Q: The target is the HK97 gp10 family phage protein from Psychrobacter: MTNDDWGTVEVQGLSELEDKLAELDNKLAGKAIYNALGYALTPVVKDAKKFAAKAKEPHTVVYPNGKKIDVKPGLLRTAIKKRRVPKSEMKGEFAQGAAMGMYIGTGRNKVYPNYWHFIERGTSTQPATPFIRPAFDNNVQLMIERFSQKLNENIDKYSE

The starting minibinder is: ERRRRRFRRKRRRLFRVARRVARETGNEEEGILAFIALGFSFLESDDDDLDDDELLRIFRSIFR

Modelled complex:
């Protein structure tokens, strides 16, 4: 069956992928997908850290309780993780920065750069210096290729 | 057992959203991209999930 043959790095259809996954044990299908997603996202996270290192960060983080902590340059880069985003952070105006498996957590000295959203989108008084958007945009084709390749490898491995 | 049903339901929903993106854009790769962008955090969540329209809105906000 040439329709179902896996052999190029270009594109397999969504229906083909879904059908192949449906034939696997459900636990193995989950492992296959999650591993492939992580593999696809690795270059995005690498570029996000690279771009974040160039961001102009504020000197102070101010938390809702009024506490202020001094910020050294480069905090933002150290706070970027390739991790699942908690559901509480996938809603509202902050969801977009977190959607692609990049989690902005605590960075150096356990300081959370709560200003990361303003770096990405800018404010009325500061121009944007985005780090998430260009990391994603630069790696669109690579993500698709890495995902498709790894997912098919995993499906083949788990189909035996 | 509850976890397995939830995972299958989430997987079907994610593929459905991805196919909707592919259909609306005329581009299968855009649908695959939606699957990648949303899937890492969505598929293994233990909490009640976002519906299709919310997932689509999140995906569109990444690009716009």
């Amino acid at each position: 069956m040439t329709n179902d043959d896996w052999g190029t790095v270009e594109v397999q259809g969504l229906s083909e992928l879904e059908d192949k996954l449906a034939e696997l044990d459900n636990k193995l299908a989950g492992k296959a997908i999650y591993n492939a997603l992580g593999y696809a996202l690795t270059p995005v996270v690498k570029d996000a850290k690279k771009f974040a290192a160039k961001a102009k960060e504020p000197h102070t983080v101010v938390y809702p309780n009024g506490k202020k902590i001094d910020v050294k340059p480069g905090l933002l880069r150290t706070a970027i993780k390739k991790r699942r985003v908690p559901k509480s952070e996938m809603k509202g105006e902050f969801a977009q920065g977190a959607a692609m498996g990049m989690y902005i957590g605590t960075g150096r000295n356990k300081v959370y750069p709560n200003y990361w959203h303003f770096i990405e989108r800018g404010t009325s008084t500061q121009p944007a210096t985005p780090f998430i958007r260009p990391a994603f945009d630069n790696n669109v084709q690579l993500m698709i290729e890495r995902f498709s390749q790894k997912l098919n490898e995993n499906i083949d491995k788990y189909s035996e | 057992e509850r976890r397995r049903r939830r995972f299958r339901r989430k997987r079907r929903r994610l593929f459905r959203v991805a196919r909707r993106v592919a259909r609306e854009t005329g581009n299968e790769e855009e649908g695959i991209l939606a699957f990648i962008a949303l899937g890492f955090s969505f598929l293994e969540s233990d909490d009640d999930d976002l519906d299709d329209d919310e997932l689509l809105r999140i995906f569109r906000s990444i690009f716009r």

A: All structures here are models, so every effect on binding is a prediction rather than a measurement.

Q: The first trial is Leu33Asn/Ile36Val/Phe40Trp. Binder Leu33 touches target Phe136 and Val140, Ile36 meets target Leu37, Leu41, Met143 and Phe147, and Phe40 lies among target residues including Tyr34, Leu37 and Leu41. Which way would binding move?

A: Sharply downward, most likely. The model finds no dependable bound arrangement. Adding polarity, trimming a side chain and enlarging a ring could each disturb this hydrophobic interface, and their effects can't be separated.

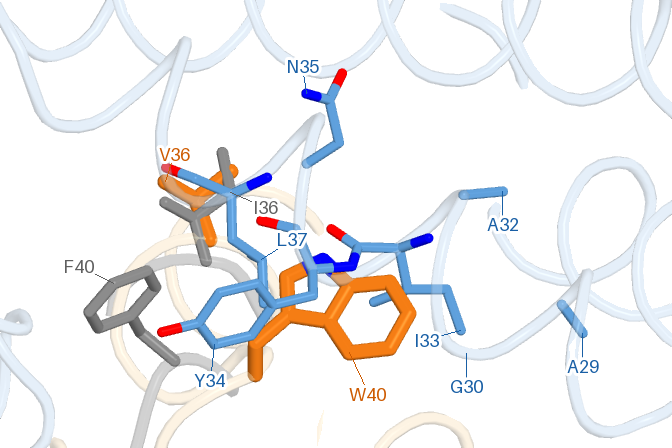
Phe40Trp and Ile36Val overlaid on the earlier pose near target Ile33, Tyr34 and Leu37, with old side chains gray, new ones orange and target residues blue. Only one of the repeated predictions is pictured each time, with dashes for its possible hydrogen bonds; a bond that most other predictions lack is treated as absent in the text.

Q: I only have budget for improvements. Does Ala37Val qualify? This alanine, in the binder's second helix, touches target Met100 and Phe136.

A: It doesn't; predicted binding goes down. Valine also reaches target Ala99 and Gly101, but binder Arg19 loses target Leu14. The branched side chain may be too bulky here, nudging the binder out of place.

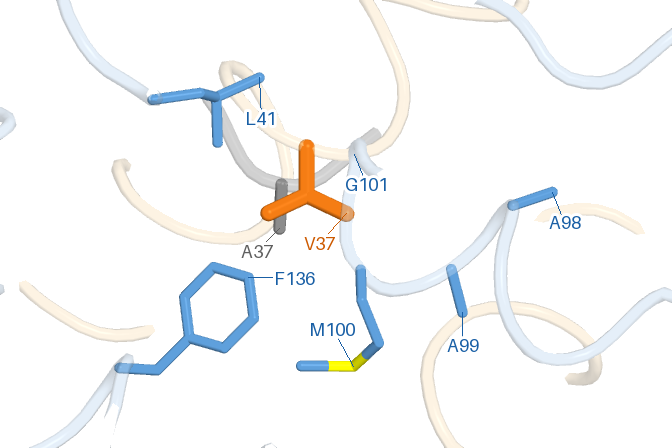
Ala37Val beside target Ala99, Met100, Gly101 and Phe136.

Q: Binder Glu29 rests against target Ile144, and Asp47 against target Lys87. What's the binding outcome of Glu29Asp/Asp47Glu?

A: No meaningful shift is predicted, so the starting design remains the incumbent. Asp29 still touches Ile144, and the longer Glu47 forms a salt bridge with Lys87. Both mutations preserve charge, and an exposed ion pair may be worth little in water.

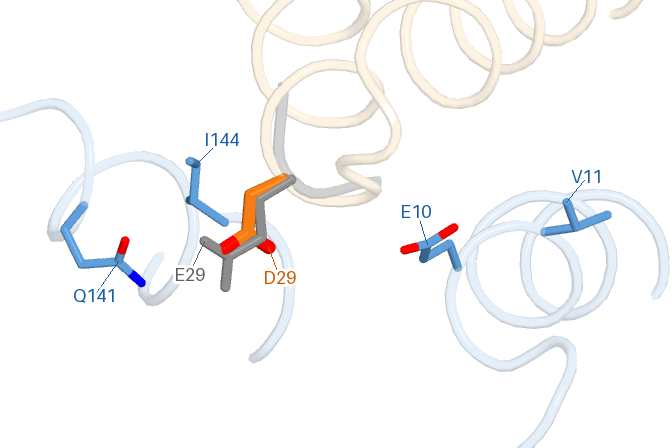
Glu29Asp near target Gln141 and Ile144.

Q: I'm worried Phe35Tyr/Ala37Phe/Arg64Val might wreck binding. Should I be? Binder Phe35 contacts target Ile33, Leu37 and Phe147, Ala37 meets target Met100 and Phe136, and Arg64 has no lasting partner.

A: Yes, binding is predicted to worsen greatly, with no convincing complex. Phenylalanine may crowd a site where even valine fares poorly, and tyrosine brings a hydroxyl into nonpolar surroundings, though neither is isolated.

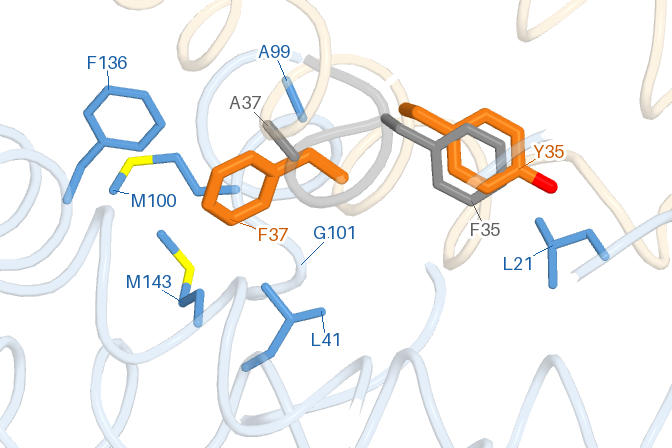
Ala37Phe and Phe35Tyr with target Leu21, Leu41, Met100 and Phe136.

Q: Ala18, in the binder's first helix, touches target Leu14. Does the Ala18Leu variant show enhanced affinity over the incumbent?

A: No, predicted affinity is greatly diminished, and the binder has no reliable placement. Since this is the only mutation, the likely lesson is that the approach to Leu14 leaves room for a methyl group but not for leucine.

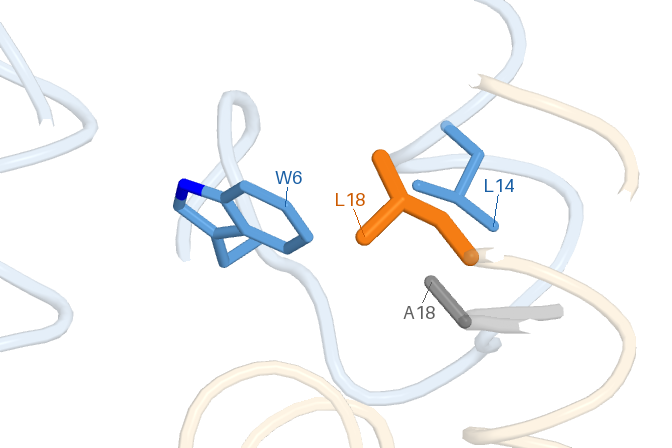
Ala18Leu near target Trp6 and Leu14.

Q: Suppose the incumbent acquires Arg4Glu/Glu29Asp. Binder Arg4 only grazes target Asn26, while Glu29 touches target Ile144. Which direction would binding move?

A: Upward, most likely, and this becomes the incumbent. Glu4 settles against Asn26, Asp29 keeps Ile144, and binder Asp46 gains a salt bridge to target Lys87. Glutamate might ease repulsion within the arginine-rich first helix or toward nearby target lysines. Asp29 appeared earlier in a neutral pair, which hints at Glu4 without isolating it.

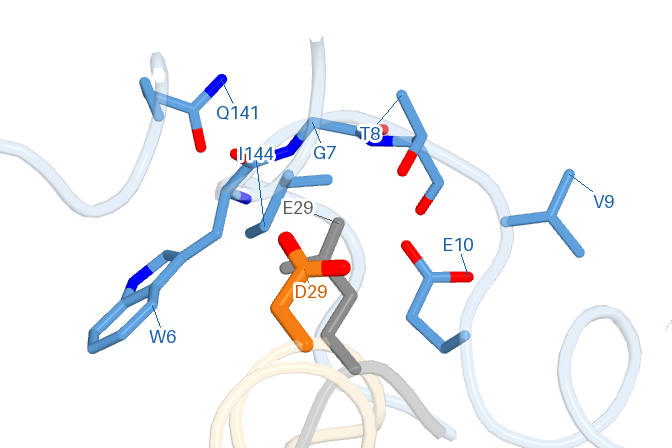
Glu29Asp with target Glu10, Gln141 and Ile144.

Q: In this incumbent, Glu28 touches target Glu10 and Val11, Gly31 brushes target Leu14, and Glu44 meets target Tyr34 and Arg84. Does Glu28Arg/Gly31Ser/Glu44Asp earn a place in my budget?

A: It doesn't; predicted binding falls steeply, leaving no trustworthy pose to inspect. Serine might crowd the gap beside Leu14, but the charge reversal or the shortened acid could equally be responsible.

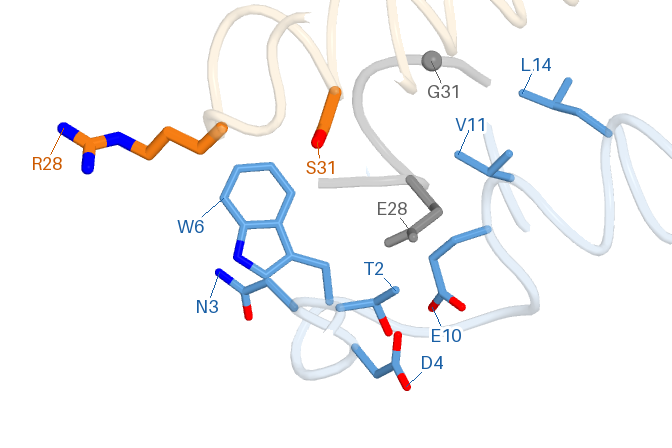
Glu28Arg and Gly31Ser overlaid on the earlier pose near target Glu10, Val11 and Leu14.

Q: What comes of Glu4Pro/Asn27Ser/Phe40Val? Binder Glu4 touches target Asn26, Asn27 has no stable contact, and Phe40 now meets target Leu37, Leu41 and Lys82.

A: A large predicted reduction. Pro4 makes a backbone hydrogen bond to Asn26, and Ser27 stays unengaged. Val40 touches target Tyr34, Leu37 and Gly101 but misses Leu41 and Lys82. Valine may underfill the site, while proline may disturb the first helix.

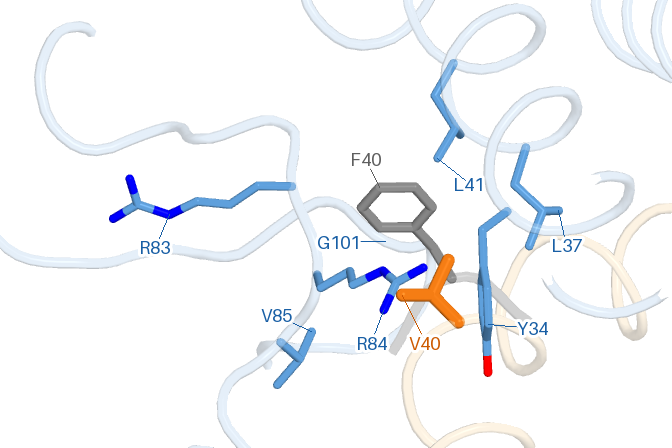
Phe40Val among target Tyr34, Leu37, Leu41 and Gly101.

Q: Should I fear for binding with Glu28Trp/Leu43Phe/Glu44Asp? Binder Glu28 lies against target Glu10 and Val11. Leu43 and Glu44 both make backbone hydrogen bonds with target Tyr34, and Glu44 also touches target Arg84.

A: Yes, binding is predicted to be much worse. Trp28 adds target Leu14, Phe43 moves to target Gly30 and Ile33, and Asp44 forms a salt bridge with Arg84. However, the Tyr34 bonds vanish, and binder Ala18 and Arg19 lose Leu14. The new bulk may displace existing contacts.

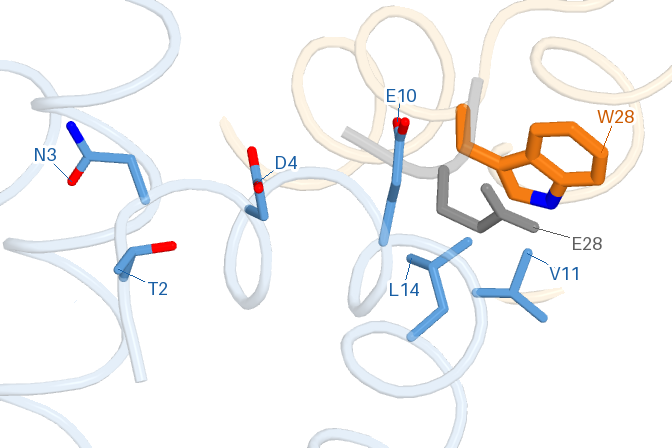
Glu28Trp beside target Glu10, Val11 and Leu14.

Q: Binder Phe40 still contacts target Leu37, Leu41 and Lys82. Does Phe40Met have higher affinity than the incumbent?

A: No, predicted affinity is comparable, and the incumbent stays. Methionine keeps Leu37 and picks up target Arg83 while losing the other two. A long, flexible hydrophobic side chain can apparently stand in for the ring.

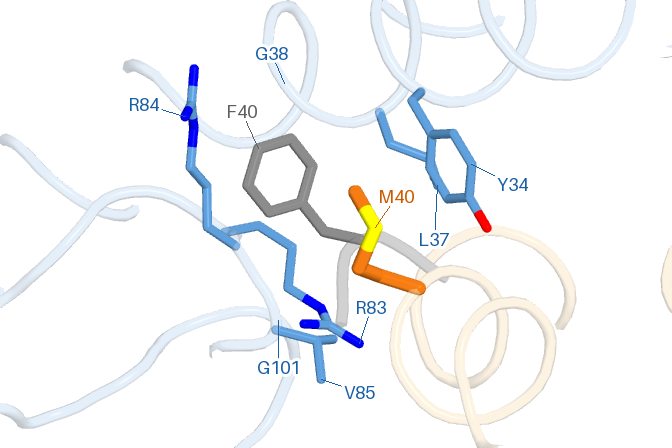
Phe40Met near target Tyr34, Leu37 and Arg83.

Q: Where would Ile32Val/Leu38Gln/Leu43Phe take binding? Binder Ile32 touches target Leu14, Ile144 and Phe147, Leu38 has no regular target partner, and Leu43 engages target Tyr34.

A: Far downward, most likely. Val32 keeps the same partners, Gln38 finds none, and Phe43 trades Tyr34 for target Ile33. The binder shifts, with its Leu33 losing target Phe136 and its Asp46 losing target Lys87. Phe43 has now appeared in two poor variants, which is suggestive but not decisive.

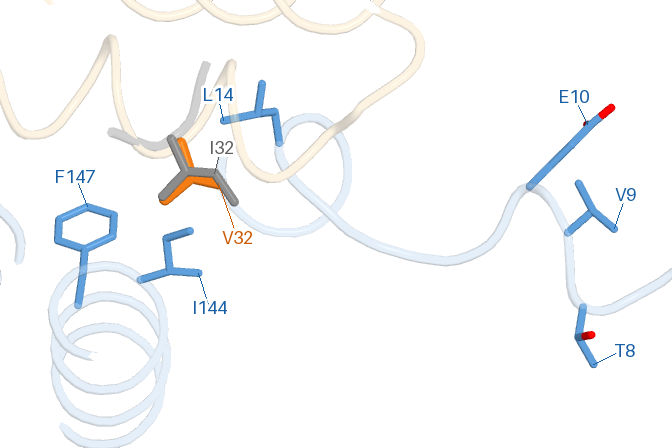
Ile32Val among target Leu14, Ile144 and Phe147.

Q: Glu44, in the loop after the binder's second helix, touches target Tyr34 and Arg84, with a backbone hydrogen bond to the tyrosine. Does Glu44Phe qualify for my budget?

A: It qualifies; predicted binding goes up, making this the incumbent. The ring lies across target Gly30, Ile33, Tyr34 and Leu37, and the backbone now bonds to Arg84. Covering this nonpolar helix face probably outweighs what is lost, including the salt bridge from binder Asp46 to target Lys87.

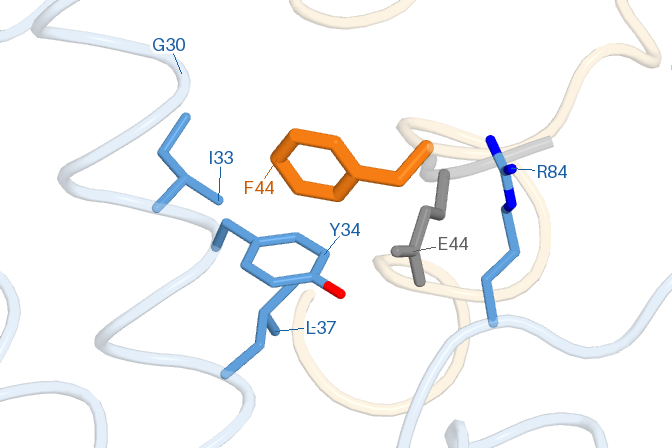
Glu44Phe with target Gly30, Ile33, Tyr34, Leu37 and Arg84.

Q: Binder Ile36 now sits among target Leu37, Met143, Ile144 and Phe147, and Leu43 touches target Ile33. What's the outcome of Ile36Trp/Leu43Val?

A: A large predicted reduction, with no credible docked structure. Tryptophan is plausibly too big for such an enclosed position, although shortening Leu43 may contribute.

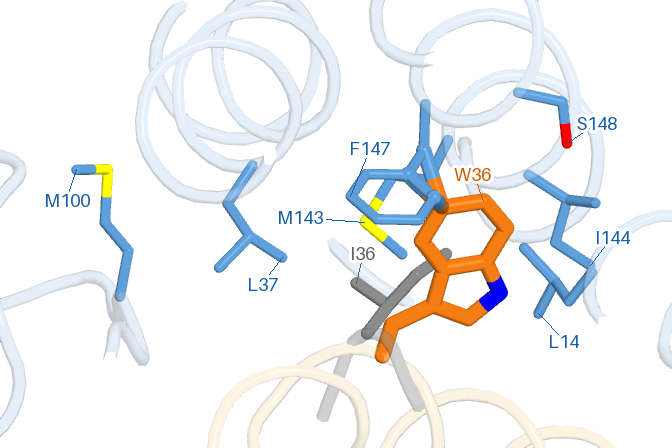
Ile36Trp near target Leu37, Met143, Ile144 and Phe147.

Q: Might Phe15Met/Glu28Ala/Phe40Leu wreck binding? Binder Phe15 covers target Leu14, Leu17, Glu18 and Leu21, Glu28 hydrogen bonds to the backbone of that Leu14, and Phe40 contacts target Tyr34, Leu37, Gly38, Leu41 and Gly101.

A: Yes, binding is predicted to worsen severely, and no well-defined complex emerges. Removing two rings and a hydrogen-bonding side chain probably weakens several anchors at once, so no single mutation can be blamed.

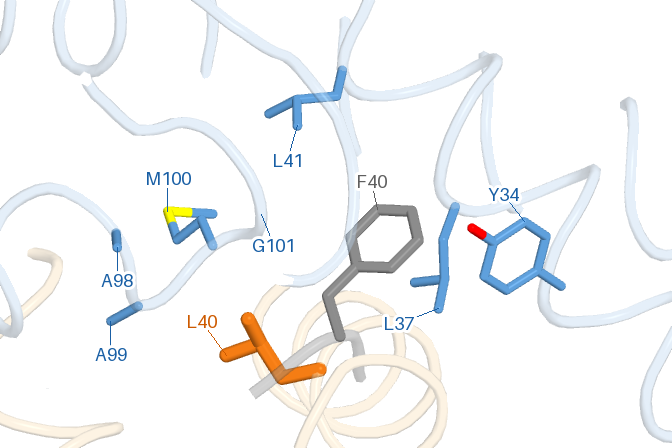
Phe40Leu overlaid on the earlier pose near target Tyr34, Leu37, Leu41 and Gly101.

Q: Binder Arg19 touches target Leu14 and forms a salt bridge with target Glu18. Ser41 contacts target Met90 and bonds to the backbone of target Ala99, while Phe63 meets target Met100. Does Arg19Lys/Ser41Thr/Phe63Arg enhance affinity?

A: Yes, predicted affinity is enhanced, and this becomes the incumbent. Lys19 keeps both interactions and adds target Ser15. Thr41 bonds to the backbone of target Ala98 instead. Arg63 only skims target Arg133, Phe136, Asp137 and Val140. These modest changes don't clearly explain the gain or show which mutation supplies it.

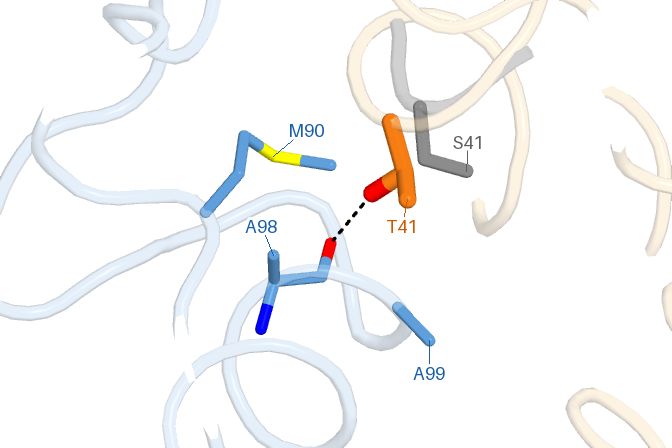
Ser41Thr beside target Met90, Ala98 and Ala99.

Q: Suppose the incumbent takes Ile36Leu/Thr41Ile/Phe44Glu. Its Ile36 touches target Leu37, Leu41, Met143, Ile144 and Phe147, Thr41 bonds to target Ala98, and Phe44 covers target Gly30, Ile33, Tyr34 and Leu37. Which way would binding go?

A: Downward, most likely. Leu36 retains only Met143 and Phe147, and Ile41 touches Ala98 and target Ala99 without the hydrogen bond. Glu44 bonds to Tyr34 and pairs with target Arg84, but gives up the ring's coverage. That fits the earlier preference for Phe44, though all three mutations may contribute.

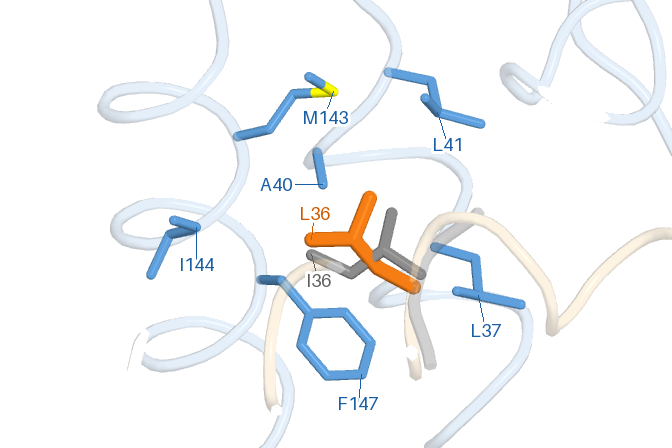
Ile36Leu among target Leu37, Leu41, Met143, Ile144 and Phe147.

Q: Which design is best overall?

A: The incumbent carrying Arg4Glu/Arg19Lys/Glu29Asp/Ser41Thr/Glu44Phe/Phe63Arg, which is predicted to bind far better than the start and has a confidently modelled interface: ERRERRFRRKRRRLFRVAKRVARETGNEDEGILAFIALGFTFLFSDDDDLDDDELLRIFRSIRR

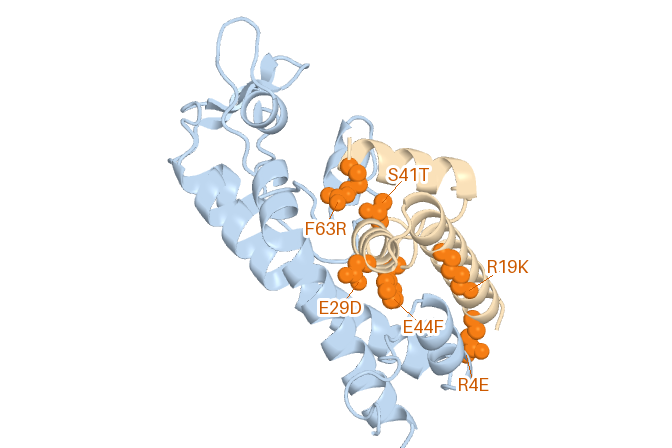
The whole final complex, with the target pale blue, the binder pale orange and side chains that differ from the start as orange spheres.

Q: What does this target want from a binder?

A: The predictions favor close-fitting hydrophobic side chains. Binder Ile32, Leu33, Phe35 and Ile36 cover the surface formed by target Leu37, Leu41, Phe136, Met143, Ile144 and Phe147, while binder Phe15 covers target Leu14, Leu17 and Leu21. Binder position 40 suits phenylalanine or methionine. Position 44 prefers phenylalanine to glutamate against target Ile33 and Tyr34, the only gain traced to a single mutation.

Around the edges, the favored design has Lys19 pairing with target Glu18, and Glu28 and Thr41 bonding to the target's backbone, though none is tested alone.

The predictions argue against enlarging binder Ala18 or Ala37. Less certainly, because these mutations come in combinations, they also discourage replacing Ile36 or Glu28 and putting a ring at position 43. An added contact or salt bridge is no guarantee of better predicted binding, especially when the existing hydrophobic fit suffers.